# Minibinder design against a Polynucleobacter helix-turn-helix protein

The target is a helix-turn-helix domain-containing protein from an unclassified Polynucleobacter.

Target sequence: MTIPPNNQTIQNLPVLVRLGGQITARRKALKIRAQSCAGAAGISRVTLHRIERGESTVNMGAYLQVCEVLDLHLGLVPLGNQGIEECAKQIAGPDTPHLRIKDYPQLKTLAWQLDEEGYLTDAEAISIYERNKRFLDLEHLENHERELMQRLTINRGMEQLFV

Starting binder: SLKEILKEVDTQSEIQYDILTILENELSAAEHSSSKTRIRLSRLIAETKFIAAILDNQEKDLDKMIAEEKRRNQ

Predicted starting complex, target first:
């Protein structure tokens, strides 16, 4: 019987592999000897090799020490609101009619003028829910409609209508 | 000069660690390959690590010698 290896032991994390490559490129661009870089960072040459490979088993402190020696600043860049919206659009795909009105009891009630066999886009459903939020019966909201409204909130930018 | 020798040792050390990266990547990709292939890769890795360790020690010794030479000449 074979035991599958841990995902981390099979694959180095892609972000760490890229970071390790950037560290190597920076060190070589500065023409700093690897032994000197490792010594300045307070680590062994072997540990520097593991960092440059992006190994996840090397502690974050060692990565930060090497970055400091090489005058690299490791930081976090938040995704902008546009970046978040673009990622959500790519994940969700084009907004085509796909929500059958009769499958969602409160949407059906709010859209009483429309044929219940008709289909709505996410944007159309959002408009109906937001414009009629005062008529929502959250106590009797069925689970599948709650899941729809959560998806619209998270992935399509609908106003949070839950209290 | 000691600095020229150090430069050559550093170059050879960089080559060994580049080879080690290649071999380690090949071993990782050969997880499901024959036992003979994995054993050969592991042996090459061990040999490369041994050579790299020798070069690491030589570099440290050269660094000490260069530092002492500078101290005595100044």
């Amino acid at each position: 019987m074979t035991i599958p290896p841990n995902n981390q032991t099979i694959q180095n994390l892609p972000v760490l592999v890229r970071l390790g490559g950037q560290i190597t490129a920076r060190r070589k661009a500065l023409k700093i000897r690897a032994q000197s870089c490792a010594g300045a960072a307070g680590i062994s040459r072997v540990t520097l090799h593991r960092i440059e490979r992006g190994e996840s088993t090397v502690n974050m402190g060692a990565y930060l020490q090497v970055c400091e020696v090489l005058d690299l600043h490791l930081g976090l860049v938040p995704l902008g609101n546009q970046g978040i919206e673009e990622c959500a659009k790519q994940i969700a795909g084009p907004d085509t009619p796909h929500l059958r009105i009769k499958d969602y009891p409160q949407l059906k009630t709010l859209a009483w003028q429309l044929d219940e066999e008709g289909y709505l886009t996410d944007a159309e459903a959002i408009s109906i829910y937001e414009r009629n939020k005062r008529f929502l019966d959250l106590e009797h909201l069925e689970n599948h409609e709650r899941e729809l409204m959560q998806r619209l909130t998270i992935n399509r930018g609908m106003e949070q209508l839950f209290v | 000069s000691l600095k020229e020798i150090l430069k050559e040792v550093d170059t050879q050390s960089e080559i060994q660690y580049d080879i080690l990266t290649i071999l380690e990547n090949e071993l990782s990709a050969a997880e499901h390959s024959s036992s003979k292939t994995r054993i050969r890769l592991s042996r090459l890795i061990a040999e490369t690590k041994f050579i790299a360790a020798i070069l690491d020690n030589q570099e440290k010794d050269l660094d000490k010698m260069i530092a002492e030479e500078k101290r005595r000449n100044q």

Every structure and every effect on binding described here comes from computation, not experiment.

## Around the target's R53 and R33, and the binder's loop

Step 1 combines E24K, E31P and R43E, and the model says the set weakens the interface with the target. In the starting design, E24 on the binder's helix 1 hydrogen-bonds to the target's H49 and lies against its R53, forming a salt bridge, although the target's like-charged E55 is nearby. K24 still rests on R53, but it loses the hydrogen bond and salt bridge and puts positive charge beside the arginine. The pose shifts, and the binder's L20 comes off H49.

Binder positions 31, in the loop, and 43, on helix 2, make no lasting contact before or after. The charge reversal at 24 is the likeliest cause, but this step cannot separate the three substitutions, and none is kept.

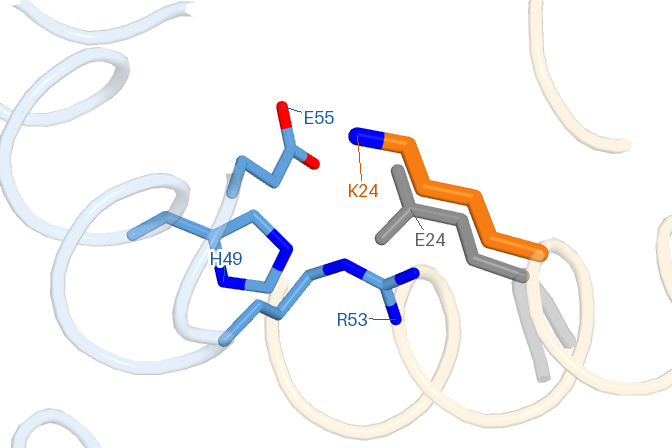
E24K beside the target's H49, R53 and E55, with the old side chain in gray, the new one in orange and target residues in blue. Only one of the repeated predictions is pictured each time, with dashes for its possible hydrogen bonds; the text goes by what most predictions agree on, which may be fewer bonds.

Step 2 is E26A, for which predicted binding to the target is much lower. E26 sits on the binder's helix 1 and has no steady contact with the target, yet the alanine variant cannot be placed on the target with confidence. The contacts do not explain this. The starting design remains the running best.

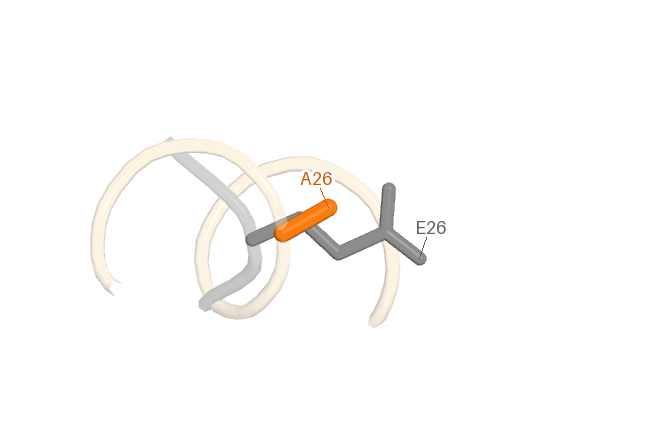
E26A laid onto the earlier design's pose, with no target residue close enough to draw.

In step 3, E59R is predicted to reduce affinity sharply. E59, on the binder's helix 2, forms a salt bridge with the target's R33, and with arginine in its place the model finds no reliable binding pose. The substitution turns an attractive charge pair into a potentially repulsive one, which probably accounts for the loss. E59 stays.

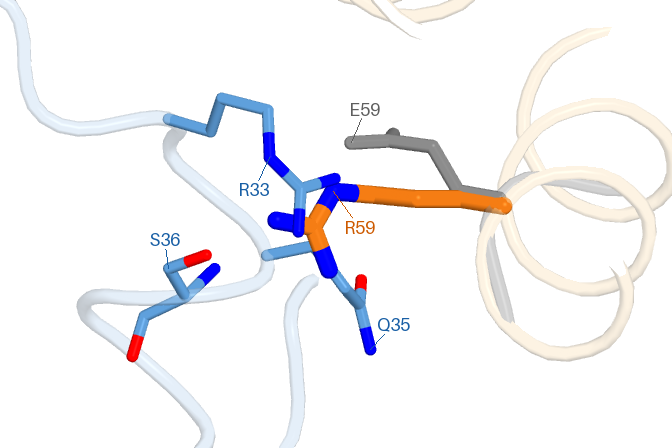
E59R laid onto the earlier design's pose, near the target's R33, Q35 and S36.

In step 4 the binder takes E31P alone, and its complex with the target is expected to form more readily. Neither the glutamate nor the proline holds a contact with the target, but the pose shifts. Proline restricts the backbone, so it may shape the loop between the binder's helices in a way that seats them better. E31P joins the running best. Its benefit here also suggests that the loss in step 1 comes from E24K, R43E or both.

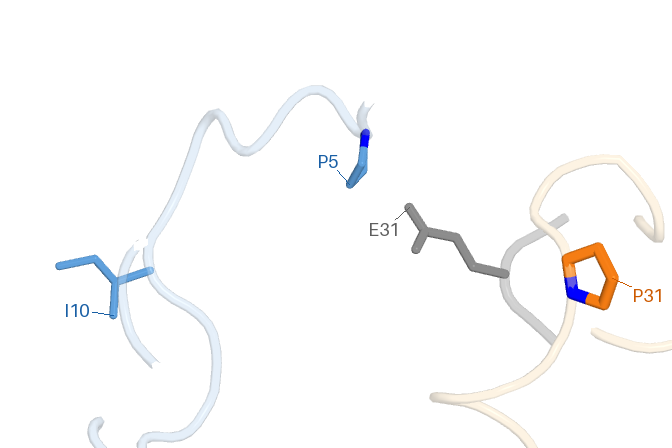
E31P in the binder's loop, with the target's P5 and I10.

Step 5 is S42I, and the computed call is much worse. S42, on the binder's helix 2, makes no regular contact with the target, but the isoleucine variant has no dependable pose. A bulky, β-branched side chain might disturb the binder's own packing, though nothing in the interface contacts accounts for the result. The serine is retained.

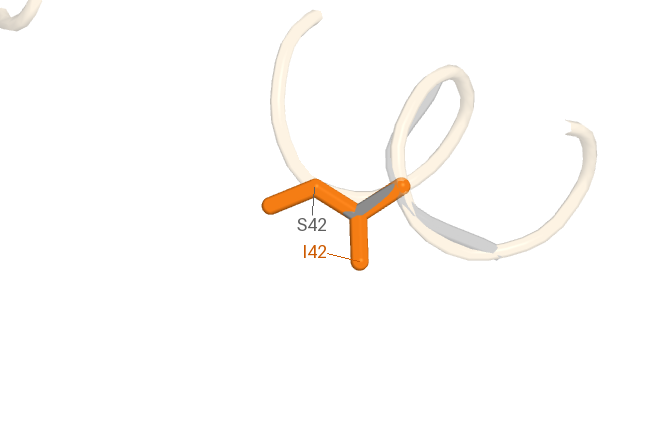
S42I laid onto the earlier design's pose, with no target residue within drawing range.

With S28E in step 6, binding is expected to increase relative to the running best. The serine, late in the binder's helix 1, has no stable partner on the target. Glutamate is longer and negatively charged, and it reaches the target's R53 to form a salt bridge. That arginine is already engaged by the binder's E24 and N25, and the gain suggests that it can use a further acidic partner. S28E is carried forward alongside E31P.

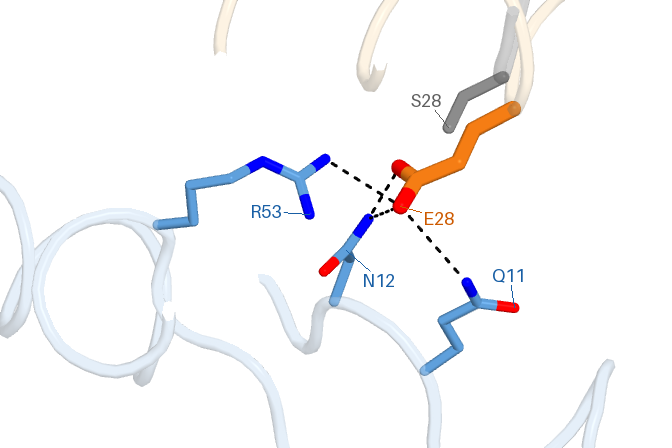
S28E with the target's Q11, N12 and R53.

## The face formed by the target's R27, R33, Q35 and R45

Step 7 tries E59N, which the model says greatly weakens the interface. In the running best, the binder's E59 pairs with the target's R33 and also lies against Q35. Asparagine keeps the Q35 contact, but offers R33 a neutral hydrogen bond in place of the salt bridge. The neighboring binder residue K60 also loses its contact with Q35.

Taken with E59R, this suggests that a polar side chain is not enough at position 59, and that the negative charge, perhaps along with the reach of glutamate, is what matters. The running best is unchanged.

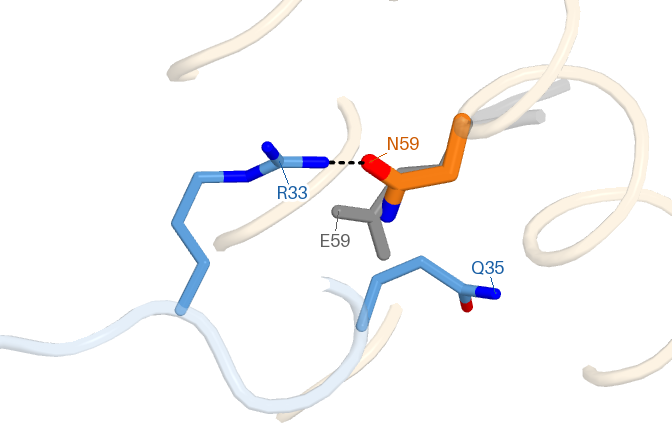
E59N with the target's R33 and Q35.

For D56E in step 8, modelled binding is lower. D56, on the binder's helix 2, rests against the target's R45. Glutamate has the same charge and one more methylene group, and it goes to the target's Q35 instead, hydrogen-bonding to it and lying against it. The R45 contact disappears, as does the contact between the binder's K60 and Q35. The new hydrogen bond apparently does not repay these losses, so length seems to matter here even when charge is conserved. D56 is kept.

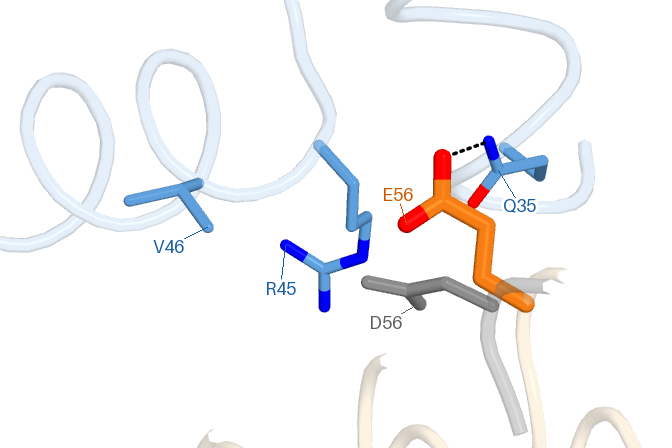
D56E with the target's Q35, R45 and V46.

In step 9, E14I is a strongly affinity-reducing change in the prediction. E14, on the binder's helix 1, forms a salt bridge with the target's R27. Isoleucine can neither pair with that charge nor accept a hydrogen bond, and the variant yields no trustworthy pose. Leaving R27 without its partner is a plausible cause, and the substitution is dropped.

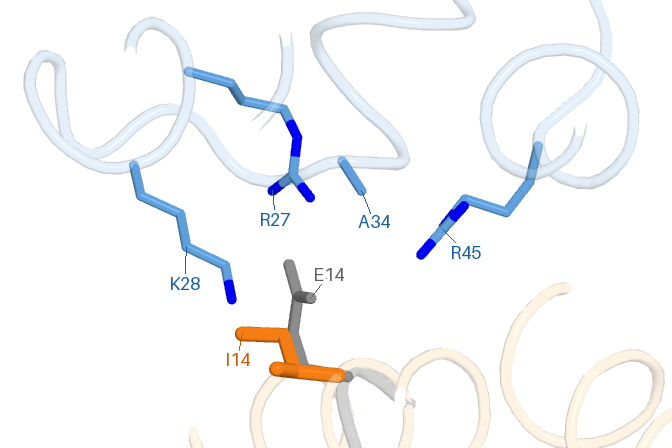
E14I laid onto the earlier design's pose, near the target's R27, K28, A34 and R45.

If the binder takes Q16M, as in step 10, the complex is predicted to form about as readily as before. Position 16 is on the binder's helix 1, and neither glutamine nor methionine engages the target from there. Exchanging a polar amide for a hydrophobic side chain of similar size seems to matter little to the interface. The running best keeps Q16.

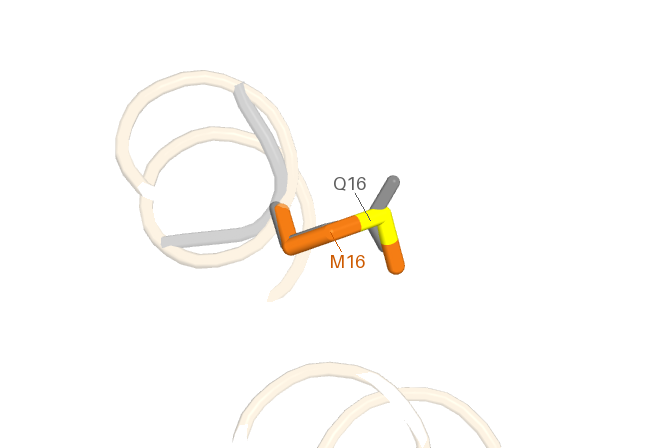
Q16M, with no target residue near enough to be shown.

Step 11 is S13E, and the model's call is much worse. S13, on the binder's helix 1, only grazes the target's R45. Glutamate lies more fully against that arginine but makes no salt bridge with it. The pose shifts: the binder's E59 gains packing against the target's R33, while its K60 leaves Q35.

One reading is that the larger side chain crowds a spot that suits serine and pushes the binder into a poorer position. The same serine-to-glutamate substitution is favorable at position 28, so the value of an acid near an arginine appears to depend on geometry. S13 stays.

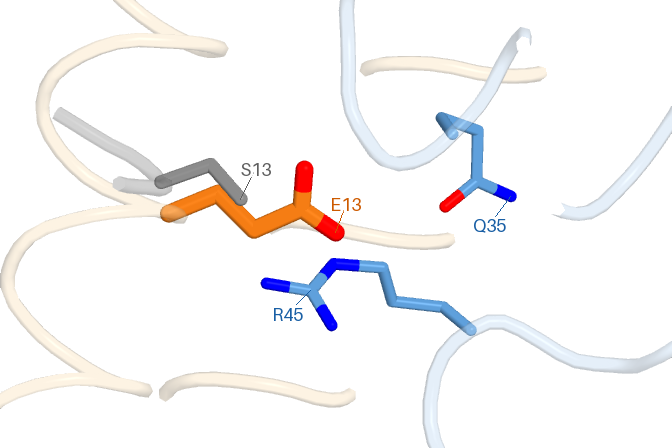
S13E with the target's Q35 and R45.

## The target's V46, H49 and R27, and the binder's outlying positions

Step 12 introduces K36E, K49Y and N57K together, and binding is expected to increase relative to the running best. All three are on the binder's helix 2, and none of the original residues is in steady contact with the target. E36 and K57 remain without partners. The binder's Y49, however, settles against the target's V46 and H49, while the binder's L20 gives up its contact with H49.

A tyrosine ring offers a broad, flat surface that suits a valine and a histidine better than a flexible, charged lysine does. That makes K49Y the most plausible source of the gain, although no variant tests it alone. All three substitutions enter the running best.

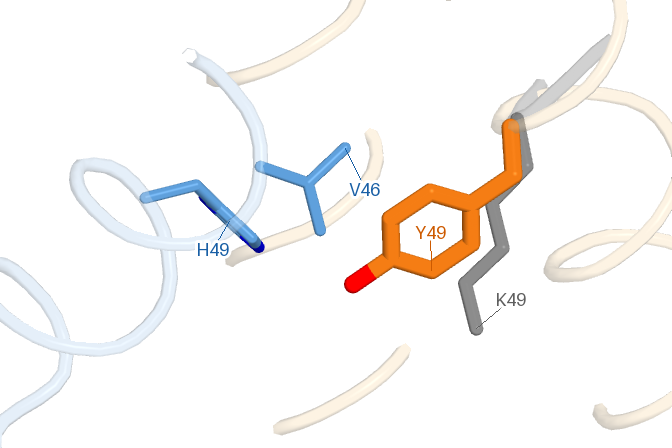
The binder's K49Y with the target's V46 and H49.

Step 13 repeats Q16M on the new running best, and the model says it leaves the interface essentially intact. As in step 10, neither side chain at binder position 16 makes lasting contact with the target. The changes on helix 2 do not appear to give this position a role, and the methionine is not adopted.

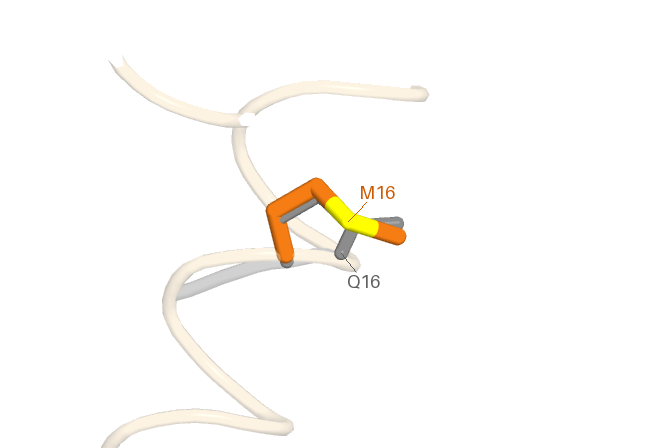
Q16M on the updated binder, with no target residue close enough to draw.

For the combination of E8I, I19R and I39N in step 14, predicted binding is steady. Positions 8 and 19 are on the binder's helix 1, and position 39 is on helix 2. None engages the target before or after, which probably explains why such large changes in charge and polarity are tolerated. Opposing effects could also be cancelling within the set. The running best does not change.

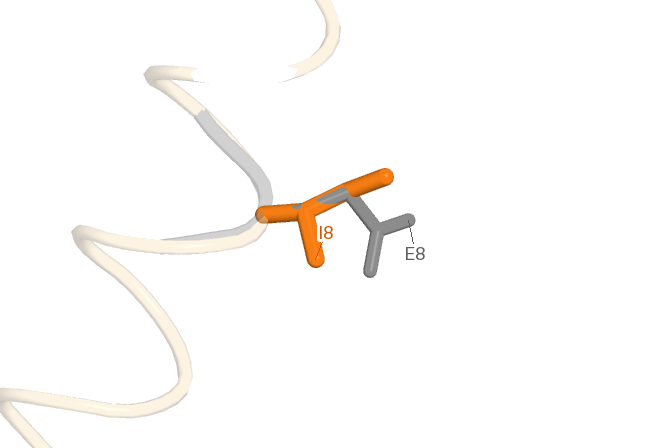
E8I, with the old binder laid onto the new pose and no target residue near enough to be shown.

In step 15, K70R is computed to be an affinity-neutral change. The position lies near the end of the binder's helix 2, the positive charge is conserved, and neither residue has a steady target partner. Elsewhere, a hydrogen bond that the running best makes between its E28 and the target's N12 is lost. Since the prediction hardly moves, that bond seems to contribute little. K70 is retained.

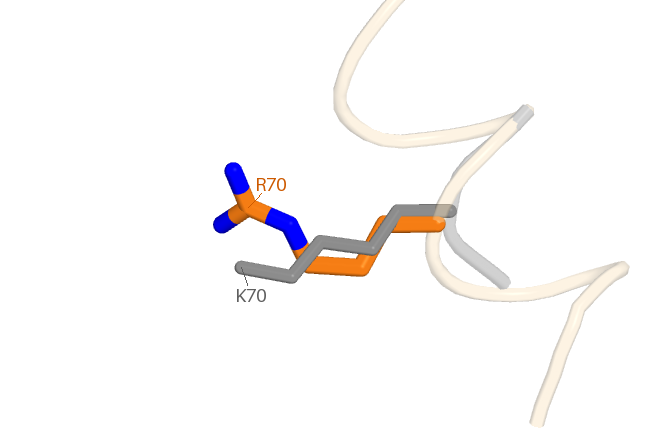
K70R, with no target residue within drawing range.

With Y17Q in step 16, the complex is predicted to form far less readily. Y17, on the binder's helix 1, lies against both R45 and H49 of the target. An aromatic ring is well suited to the flat faces of arginine and histidine side chains, whereas glutamine is smaller and more flexible. The model cannot settle on a pose for the variant, which suggests that the ring helps anchor the binder. Y17 stays.

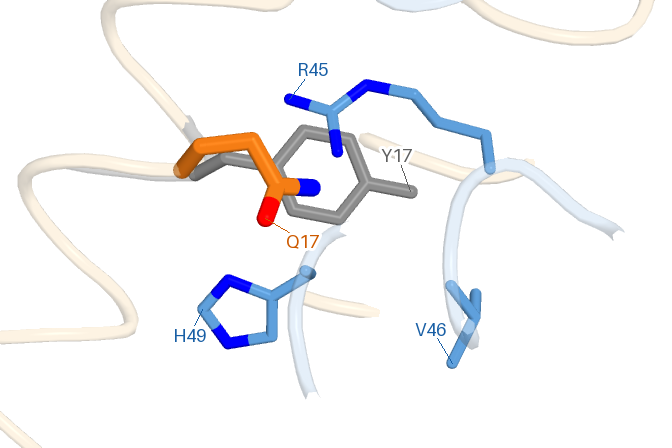
Y17Q laid onto the earlier design's pose, near the target's R45, V46 and H49.

Step 17 tests I19R by itself, and the computed call is no real difference. Binder position 19 stays out of steady contact with the target as either isoleucine or arginine, in line with step 14. The hydrogen bond from the binder's E28 to the target's N12 again disappears at no evident cost. The substitution is not carried forward.

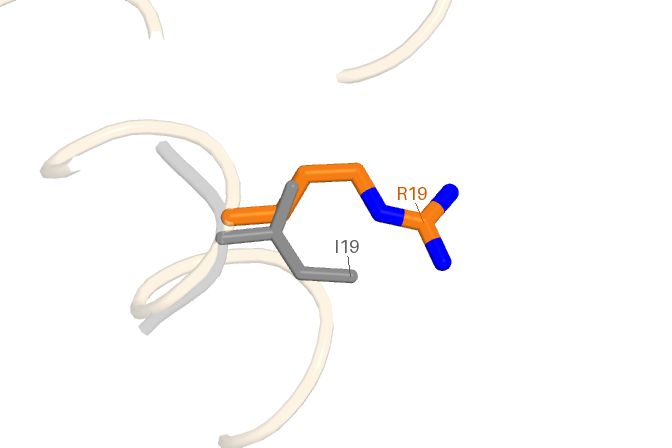
I19R, with no target residue close enough to draw.

With E14Y in step 18, binding is expected to decrease relative to the running best. The binder's E14 salt bridge with the target's R27 gives way to a neutral hydrogen bond from the tyrosine, which also hydrogen-bonds to the backbone of the target's A34 and rests against that residue. The binder's E28 loses its bond to the target's N12, though steps 15 and 17 suggest that this matters little.

Tyrosine fares less badly than isoleucine does in step 9, perhaps because it preserves a polar link to R27. Both results point to a preference for negative charge at this position, and E14 is kept.

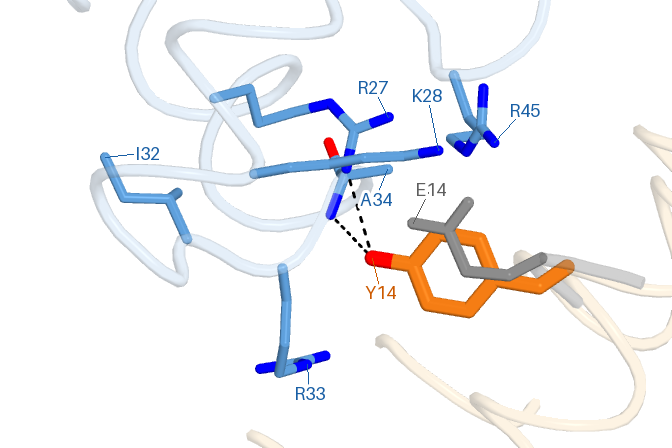
E14Y with the target's R27, K28, I32, R33, A34 and R45.

## The resulting design

The best design overall comes from step 12 and carries S28E, E31P, K36E, K49Y and N57K. Its modelled interface is confident, and it is predicted to bind far better than the starting design.

Final binder: SLKEILKEVDTQSEIQYDILTILENELEAAPHSSSETRIRLSRLIAETYFIAAILDKQEKDLDKMIAEEKRRNQ

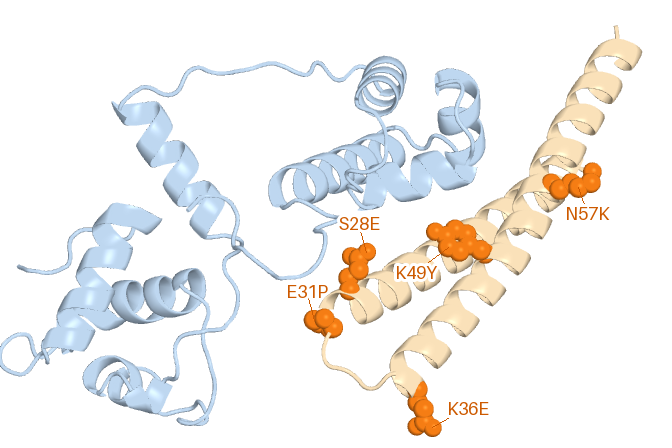
The whole final complex, with the target in pale blue, the binder in pale orange and the side chains that differ from the start as orange spheres.

## What this target wants from a binder

The predictions favor acidic side chains placed to form salt bridges with the target's arginines. The binder's E14 serves R27, its E59 and D63 serve R33, and its E24 and E28 serve R53. The evidence is most direct at positions 14, 28 and 59. E24 is changed only as part of a set, and D63 is untested, as are the binder's L6 and D10 against R33 and its N25 at R53.

Around the target's R45, V46 and H49, the predictions favor aromatic rings: the binder's Y17 and probably its Y49. They also favor short side chains near R45, with serine at binder position 13 and aspartate at 56. The binder's K60 rests on the target's Q35, a contact lost in several variants with weaker predicted binding. Proline is preferred to glutamate at position 31 in the binder's loop.

The changes to avoid, on these predictions, are reversing or neutralizing the salt-bridging acids, even in exchange for hydrogen bonds, lengthening the side chains at binder positions 13 and 56, and removing the ring at 17. Binder positions 16, 19 and 70, and probably 8 and 39, tolerate the substitutions tried. Lack of a target contact does not guarantee such freedom, however, since E26A and S42I both bring large predicted losses.